The binder covers a surface of helices and loops, rich in charged side chains, on a probable bacterial inosine/xanthosine triphosphatase. It is a 69-residue minibinder with three helices. All structures and effects here come from computation, and none has been measured.

Target sequence: MKKVIIASKNPVKIKAAKQGLEQMFPDQEFECVGVSVPSNVSDQPMSDEETFLGAKNRADNASGSDKDADFHIGIEGGIAQINNEMQAFAWVVIKSGEQYGKSRTGTFFLPKQVVDLIREGKELGEADDLVFNRDNSKQKSGAVGILTGDLISRTSYYTEAVILALIPFKNETLY

Starting binder: MEIESVEELVELAEEIVEELKEDGSANYRLAKLVYEGLEEYAAEGNEEVKALYEEYSDYFDAFFEDPFI

Co-folded model of the target and the binder:
């Protein structure tokens, strides 16, 4: 039984970490526990560098709180401006002992109306709500699911990145 | 959108938390309204709401920490 600390109590992040671990290491059992730790960056990272730092800080802070776990996983969503567009993505940082694995999710670009609201100072979740629930719909948040018609869910989106971040731990002689 | 009673607030909070437990997603505007309502009634001394606020705050905090993506 391997112990895994996810640096978030968000159930979708905990689920994605567990699914990624089980797919990468199908012969191992994992106990996944979410904890609340600070990212030490803004609540809505606005750059690739800030988003990465947030994910790394979460993994490091989780490691400081429980050193006996086999893995500490930080997942941080963020956005970054590229020209007149904004990309959305998440960084995954996994710490085991003094070794790290890291990855980014696939990147998608936000609709113009969402971008305009963010530039006016709205947070991403609020901007999505205003754009996607314009008719008082009760649609859940999660733009990757909404924009792909659930071809990619929040869970599957994060799971692929967790798998990629685990590469060094499955290939220890190469990293 | 308005919540007209403490009973309605409690029912909505329970529904939102069950959605958050299932897939980590909820209606953003409704979740914000409900969470703010829980905080207000708890601060005003409603003991039932205070207990729920303490029980549910981790789920709401986690949702608002990263409600999109």
């Amino acid at each position: 039984m391997k112990k895994v600390i996810i640096a978030s109590k968000n159930p979708v992040k905990i689920k994605a970490a567990k699914q990624g671990l089980e797919q990468m290491f199908p012969d191992q059992e994992f106990e996944c526990v979410g904890v609340s730790v600070p990212s030490n960056v803004s609540d809505q990272p606005m750059s690739d560098e800030e988003t990465f730092l947030g994910a790394k800080n979460r993994a490091d802070n989780a490691s400081g709180s429980d050193k006996d776990a086999d893995f500490h996983i930080g997942i941080e969503g963020g956005i970054a401006q590229i020209n007149n567009e904004m990309q959305a993505f998440a960084w995954v940082v996994i710490k085991s002992g003094e070794q790290y694995g890291k990855s980014r999710t696939g990147t998608f670009f936000l609709p113009k109306q969402v971008v305009d609201l963010i530039r006016e100072g709205k947070e991403l979740g609020e901007a999505d709500d205003l754009v996607f629930n314009r008719d008082n719909s009760k649609q859940k948040s999660g733009a990757v699911g909404i924009l792909t018609g659930d071809l990619i869910s929040r869970t599957s989106y994060y799971t692929e990145a967790v798998i990629l971040a685990l590469i060094p731990f499955k290939n220890e002689t190469l990293y | 959108m308005e919540i007209e009673s403490v009973e309605e607030l409690v029912e909505l909070a329970e529904e939102i938390v069950e959605e958050l437990k299932e897939d980590g997603s909820a209606n953003y505007r409704l979740a914000k309204l409900v969470y703010e309502g829980l905080e207000e009634y708890a601060a005003e001394g409603n003991e039932e709401v205070k207990a729920l606020y303490e029980e549910y705050s981790d789920y709401f905090d986690a949702f608002f920490e990263d409600p999109f993506i």

Each trial makes replacements in the template, the best design so far, and is compared with it. Target residues are always marked as such, and all others belong to the binder.

Problem 1. L20 in helix 1 grazes target P11, the backbone of loop residue A26 hydrogen-bonds to target S141, and D66 in the C-terminal tail forms a salt bridge with target K13. What follows from L20->I, A26->F and D66->L?

Solution. Predicted affinity decreases, so the template stays. The variant cannot be placed reliably on the target. Leucine cannot pair with a lysine's charge, which may contribute.

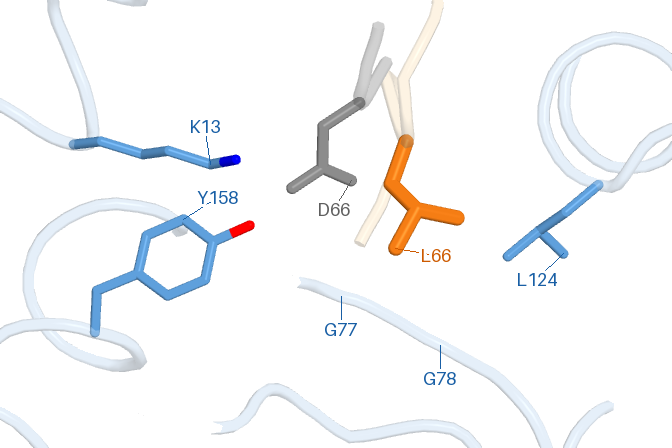
D66->L near target K13, G77 and G78, with the old side chain gray, the new one orange and target residues blue. The close-ups each come from a single predicted structure, whose polar contacts are dashed; the text goes by what most predictions agree on, which may be fewer bonds.

Problem 2. Loop residue S25 touches target K140 and hydrogen-bonds to target R154. A62 in helix 3 lies against target K9 and N10, and tail residue F68 against target L124. How do S25->Y, A62->K and F68->L fare?

Solution. The decrease in predicted affinity is large, and the set is dropped. No dependable binding geometry emerges. Positions 25 and 62 may lack room for bigger side chains, and K62 would put a positive charge near target K9.

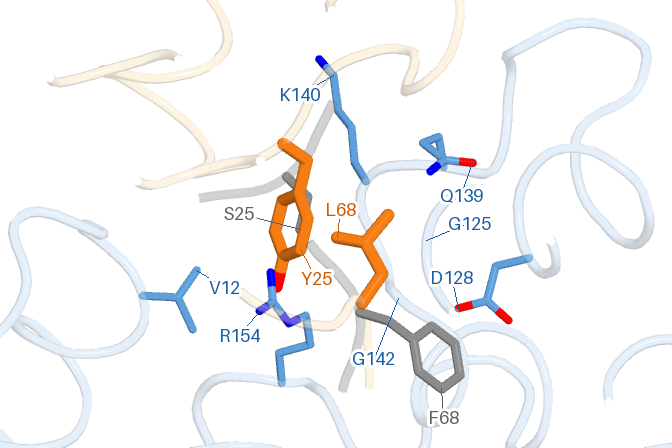
F68->L and S25->Y, with target G125, K140 and R154.

Problem 3. E22 in helix 1 has a backbone hydrogen bond with target K15, S25 bonds to target R154, and terminal I69 rests against target Y157 and Y158. What do E22->A, S25->D and I69->R do?

Solution. Predicted affinity decreases and the template is retained. The new contacts are uncertain, but a charged arginine may be a poor substitute for isoleucine's nonpolar packing.

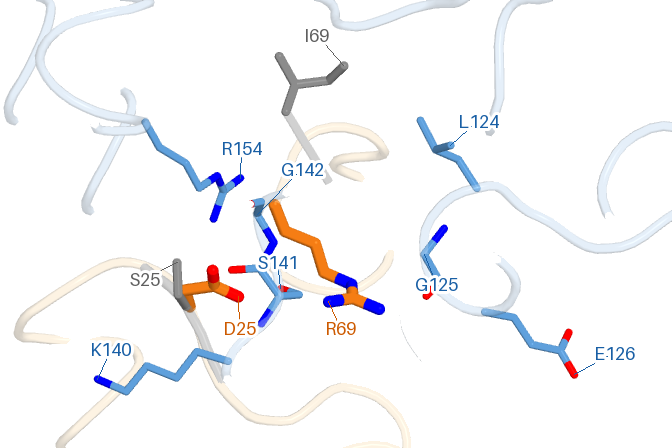
I69->R and S25->D, laid onto the template's pose, with target L124, K140 and R154.

Problem 4. D23 in helix 1 pairs with target K140, Y28 in helix 2 covers target G125, E126 and D129, and F68 meets target L124. What happens with D23->W, Y28->R and F68->R?

Solution. Predicted affinity holds about level, and the template stands. The binder shifts, with W23 against target K140 and new salt bridges from R28 to target E123 and R68 to target D129. Repulsion between R68 and target R134, along with lost hydrogen bonds to target R154, may offset these gains.

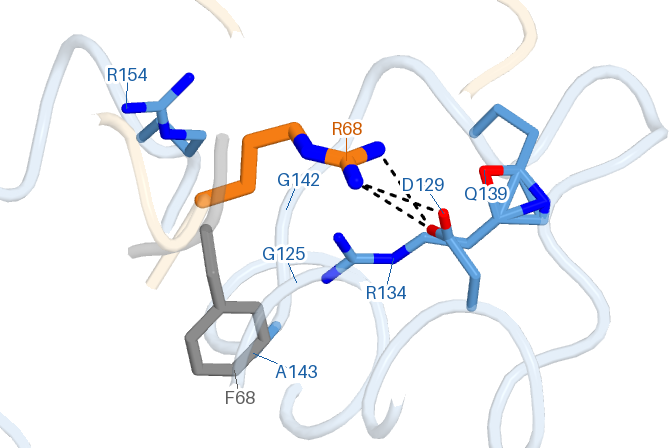
F68->R among target D129, R134, A143 and R154.

Problem 5. Y28 and F68 sit as before, and F63 in helix 3 touches target S141. What comes of replacing these aromatics through Y28->N, F63->T and F68->V?

Solution. There is little change in predicted affinity, and nothing is carried forward. N28 still meets target G125, V68 lies against target R154, and T63 has no lasting partner. None of the three rings appears essential in this template.

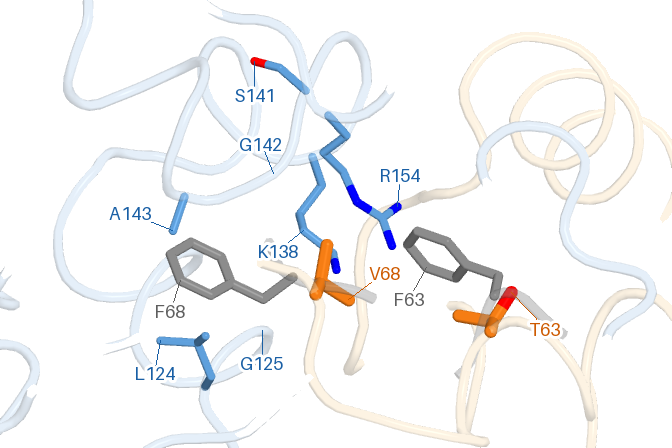
F68->V and F63->T, with target L124, S141 and R154.

Problem 6. E65, at the end of helix 3, brushes target D43 and R58. D66 pairs with target K13, and F68 touches target L124. What is the effect of E65->D, D66->N and F68->P?

Solution. Predicted affinity increases greatly, and this design becomes the template. D65 forms a salt bridge with target R58, despite lying near the like charge of target D43. N66 hydrogen-bonds to target K13 and E76 and to the backbone of target D43 and G77. P68 rests against target S141 and R154. An amide both donates and accepts hydrogen bonds, which probably suits this mixed-charge site, and proline may steady the tail. Their separate contributions are unknown.

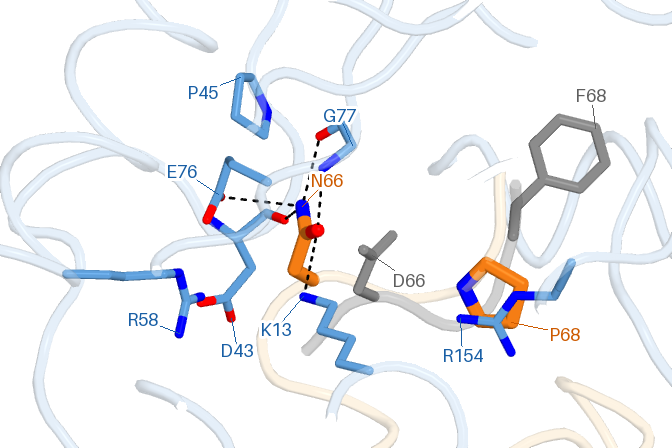
F68->P and D66->N, with target K13, D43, E76, G77 and R154.

Problem 7. K21 in helix 1 skims target P11, and F63 now skims target N10. Loop residue N27 hydrogen-bonds to target D129 and the backbone of target S137 and Q139. Where do K21->N, N27->H and F63->N lead?

Solution. Predicted affinity decreases sharply, so the set is discarded. H27 keeps two of those bonds but loses target Q139, and N63 makes no regular contact. I69 also leaves target F89 and L124, so rearrangement of the tail may share responsibility.

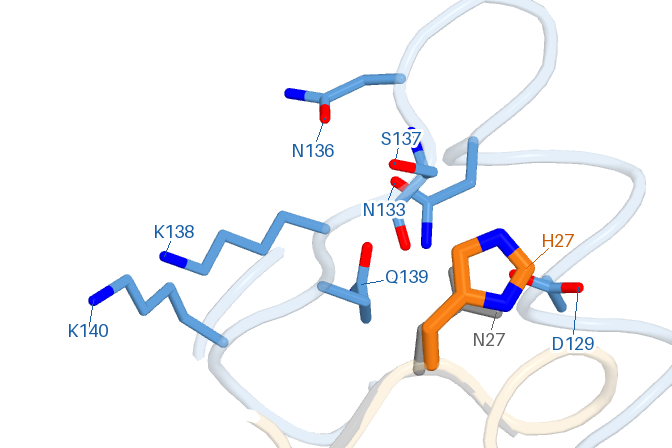
N27->H beside target D129, S137 and Q139.

Problem 8. R29 in helix 2 touches target E126 and forms a salt bridge with target D129. K21 and F64 (helix 3) lightly contact target P11 and D43, respectively. How does the design respond to K21->A, R29->I and F64->L?

Solution. Predicted affinity is essentially unchanged, as is the template. I29 lies against target E126, D129 and L130, with a backbone hydrogen bond to target D129. These contacts may compensate for the missing salt bridge.

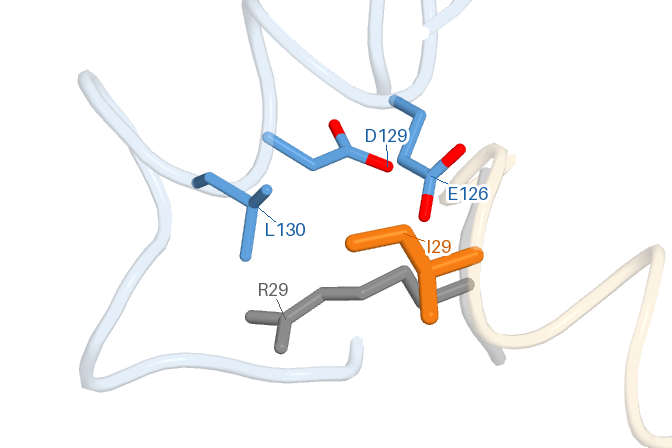
R29->I with target E126, D129 and L130.

Problem 9. N27 and N66 hold the hydrogen bonds described above, while L33 in helix 2 has no consistent target partner. What results from N27->D, L33->P and N66->E?

Solution. A large decrease in predicted affinity rules these out. D27 faces the like charge of target D129. E66 gains salt bridges with target K13 and R154 but loses the bond to target E76. Proline may also disrupt helix 2, so there are three plausible causes.

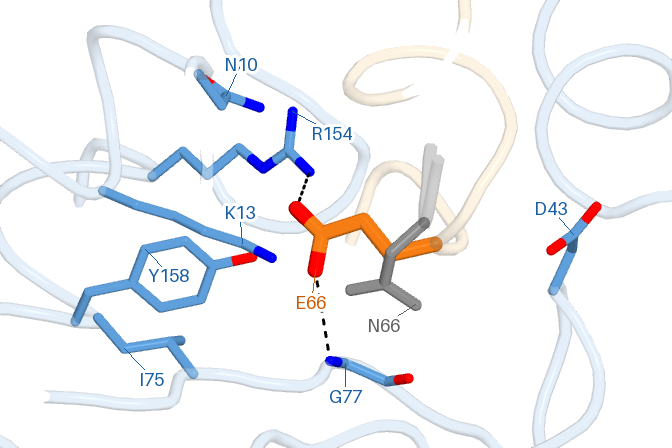
N66->E among target K13, D43, G77 and R154.

Problem 10. D23 pairs with target K140, N27 bonds to target D129, S137 and Q139, and E36 in helix 2 makes no sustained target contact. What do D23->N, N27->P and E36->K bring?

Solution. Predicted affinity increases, and all three enter the template. N23 only grazes target V12 and R154, P27 leans on target R134, and K36 remains without a partner. Y28 gains a backbone hydrogen bond to target D129, and Y59 meets target P11. With several polar contacts lost, the increase is hard to explain, though proline may stiffen the loop before helix 2.

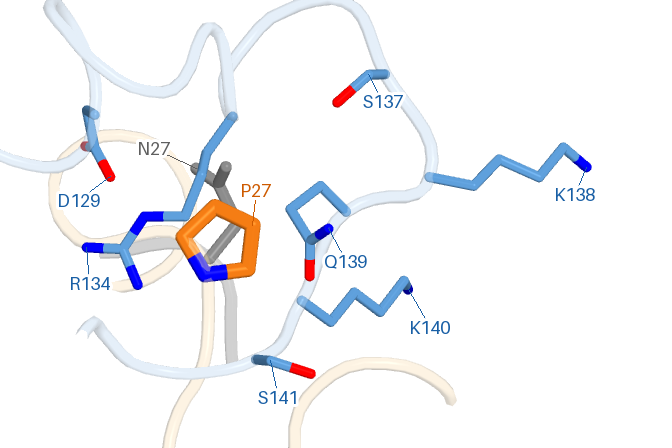
N27->P with target D129, R134, S137 and Q139.

Problem 11. Y59 in helix 3 touches target P11, tail residue P67 touches target D43, and I69 now nestles among target A88, F89, F108 and L124. What about Y59->F, P67->D and I69->V?

Solution. Predicted affinity decreases steeply, and the template is kept. F59 preserves its contact and D67 pairs with target R154. However, V69 retains only target F108 of those four partners, adding target Y157, and N66 loses both bonds to the target backbone. A looser tail and a less well filled pocket are likely reasons.

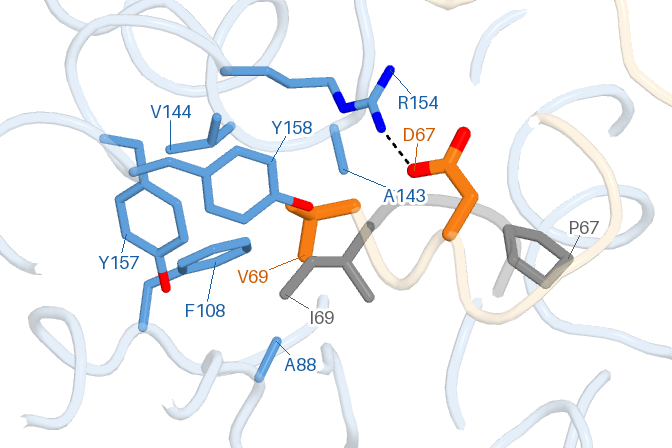
I69->V and P67->D, with target A88, F108, R154 and Y157.

Problem 12. N-terminal M1 touches target D135, S25 now skirts target G142, R154 and their neighbors, and P27 meets target R134. How do M1->H, S25->Q and P27->H compare?

Solution. The set is passed over because predicted affinity decreases. H1 loses its contact, while Q25 hydrogen-bonds to target G142 and R154, and H27 to target D129. R29 loses its salt bridge to target D129, so the new bonds may come at the cost of seating helix 2.

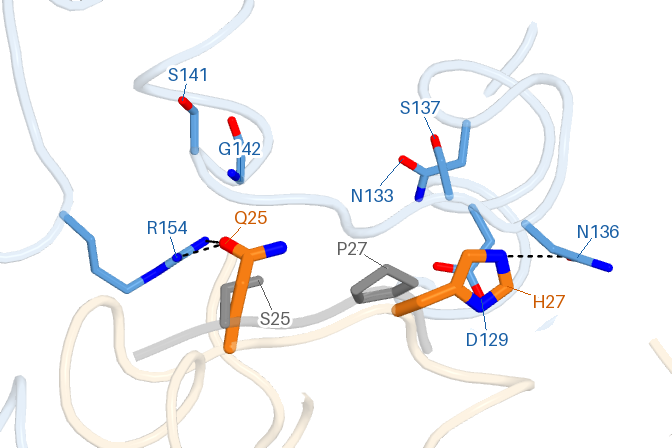
S25->Q and P27->H, with target D129, G142 and R154.

Problem 13. Y59 lies against target P11, A62 against target K9 and N10, and N66 bonds to target K13, D43, E76 and G77. What follows from Y59->M, A62->D and N66->H?

Solution. Predicted affinity shows a large decrease, leaving the template in place. The binder's position is too uncertain to assign contacts. Histidine may not reproduce asparagine's bonding geometry, and aspartate may crowd position 62.

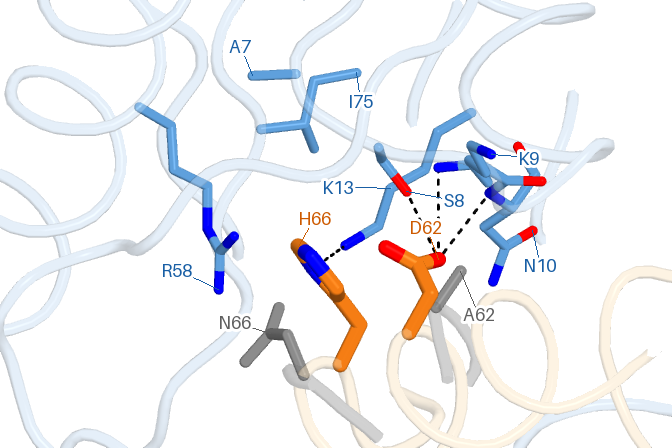
N66->H and A62->D near target K9, N10 and K13.

Problem 14. E15 in helix 1 pairs with target K140. Y28 hydrogen-bonds to target E123 and covers target G125 and E126, and A62 meets target K9 and N10. What happens with E15->D, Y28->W and A62->S?

Solution. Predicted affinity decreases, so none is adopted. The shorter D15 loses the salt bridge and W28 loses target E123. These losses may outweigh a new bond from S62 to the backbone of target N10.

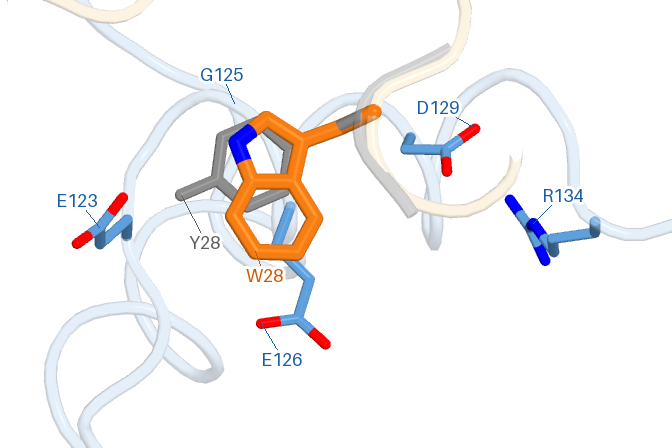
Y28->W with target E123, G125, E126 and D129.

Problem 15. E22 lightly touches target V12 and K15, K32 in helix 2 pairs with target E123, and N66 bonds to its four partners. What is the effect of E22->I, K32->N and N66->S?

Solution. Predicted affinity decreases greatly, and the template remains. I22 just reaches target P11, and N32 loses the salt bridge. S66 still bonds to target K13 and E76 but not to the target backbone, probably because serine is too short to span the site.

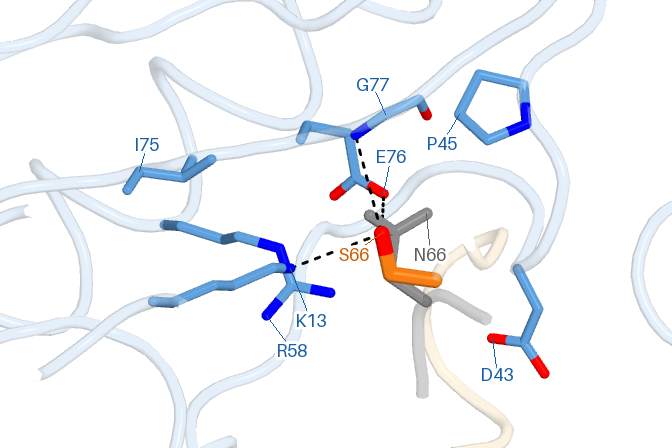
N66->S among target K13, D43, E76 and G77.

The best design comes from trial 10 and carries D23->N, N27->P, E36->K, E65->D, D66->N and F68->P. Its interface is modelled with confidence, and its predicted affinity is far above that of the start.

Final binder: MEIESVEELVELAEEIVEELKENGSAPYRLAKLVYKGLEEYAAEGNEEVKALYEEYSDYFDAFFDNPPI

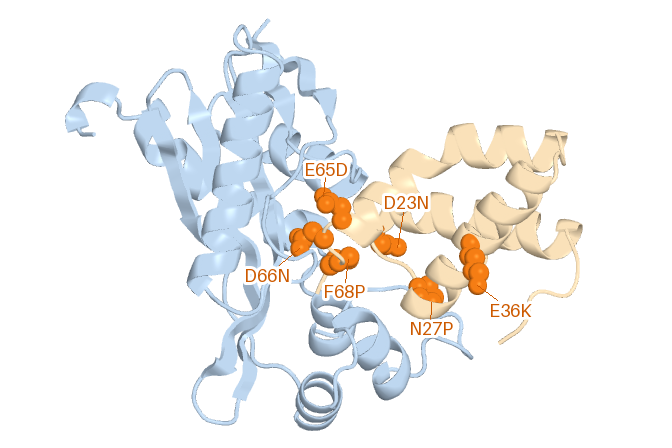
The whole final complex, with the target pale blue, the binder pale orange and side chains that differ from the start as orange spheres.

The predictions favor a binder anchored through positions 65 to 69: aspartate at 65 facing target R58, asparagine at 66 linking target K13, D43, E76 and G77, prolines at 67 and 68, and isoleucine at 69 in the nonpolar pocket around target F89 and F108. They also favor proline at 27, followed by Y28, R29 and K32 along the acidic stretch from target E123 to D129, although 28 and 29 tolerated some change in earlier templates. E15 and D58 pair with target K140 and K9, respectively.

Because replacements came in groups, the cautions are inferences. The predictions argue against giving up the amide at 66, shrinking or charging 69, enlarging S25 or A62, and putting proline inside helix 2. They give no reason to add a salt bridge or hydrogen bond that displaces existing contacts.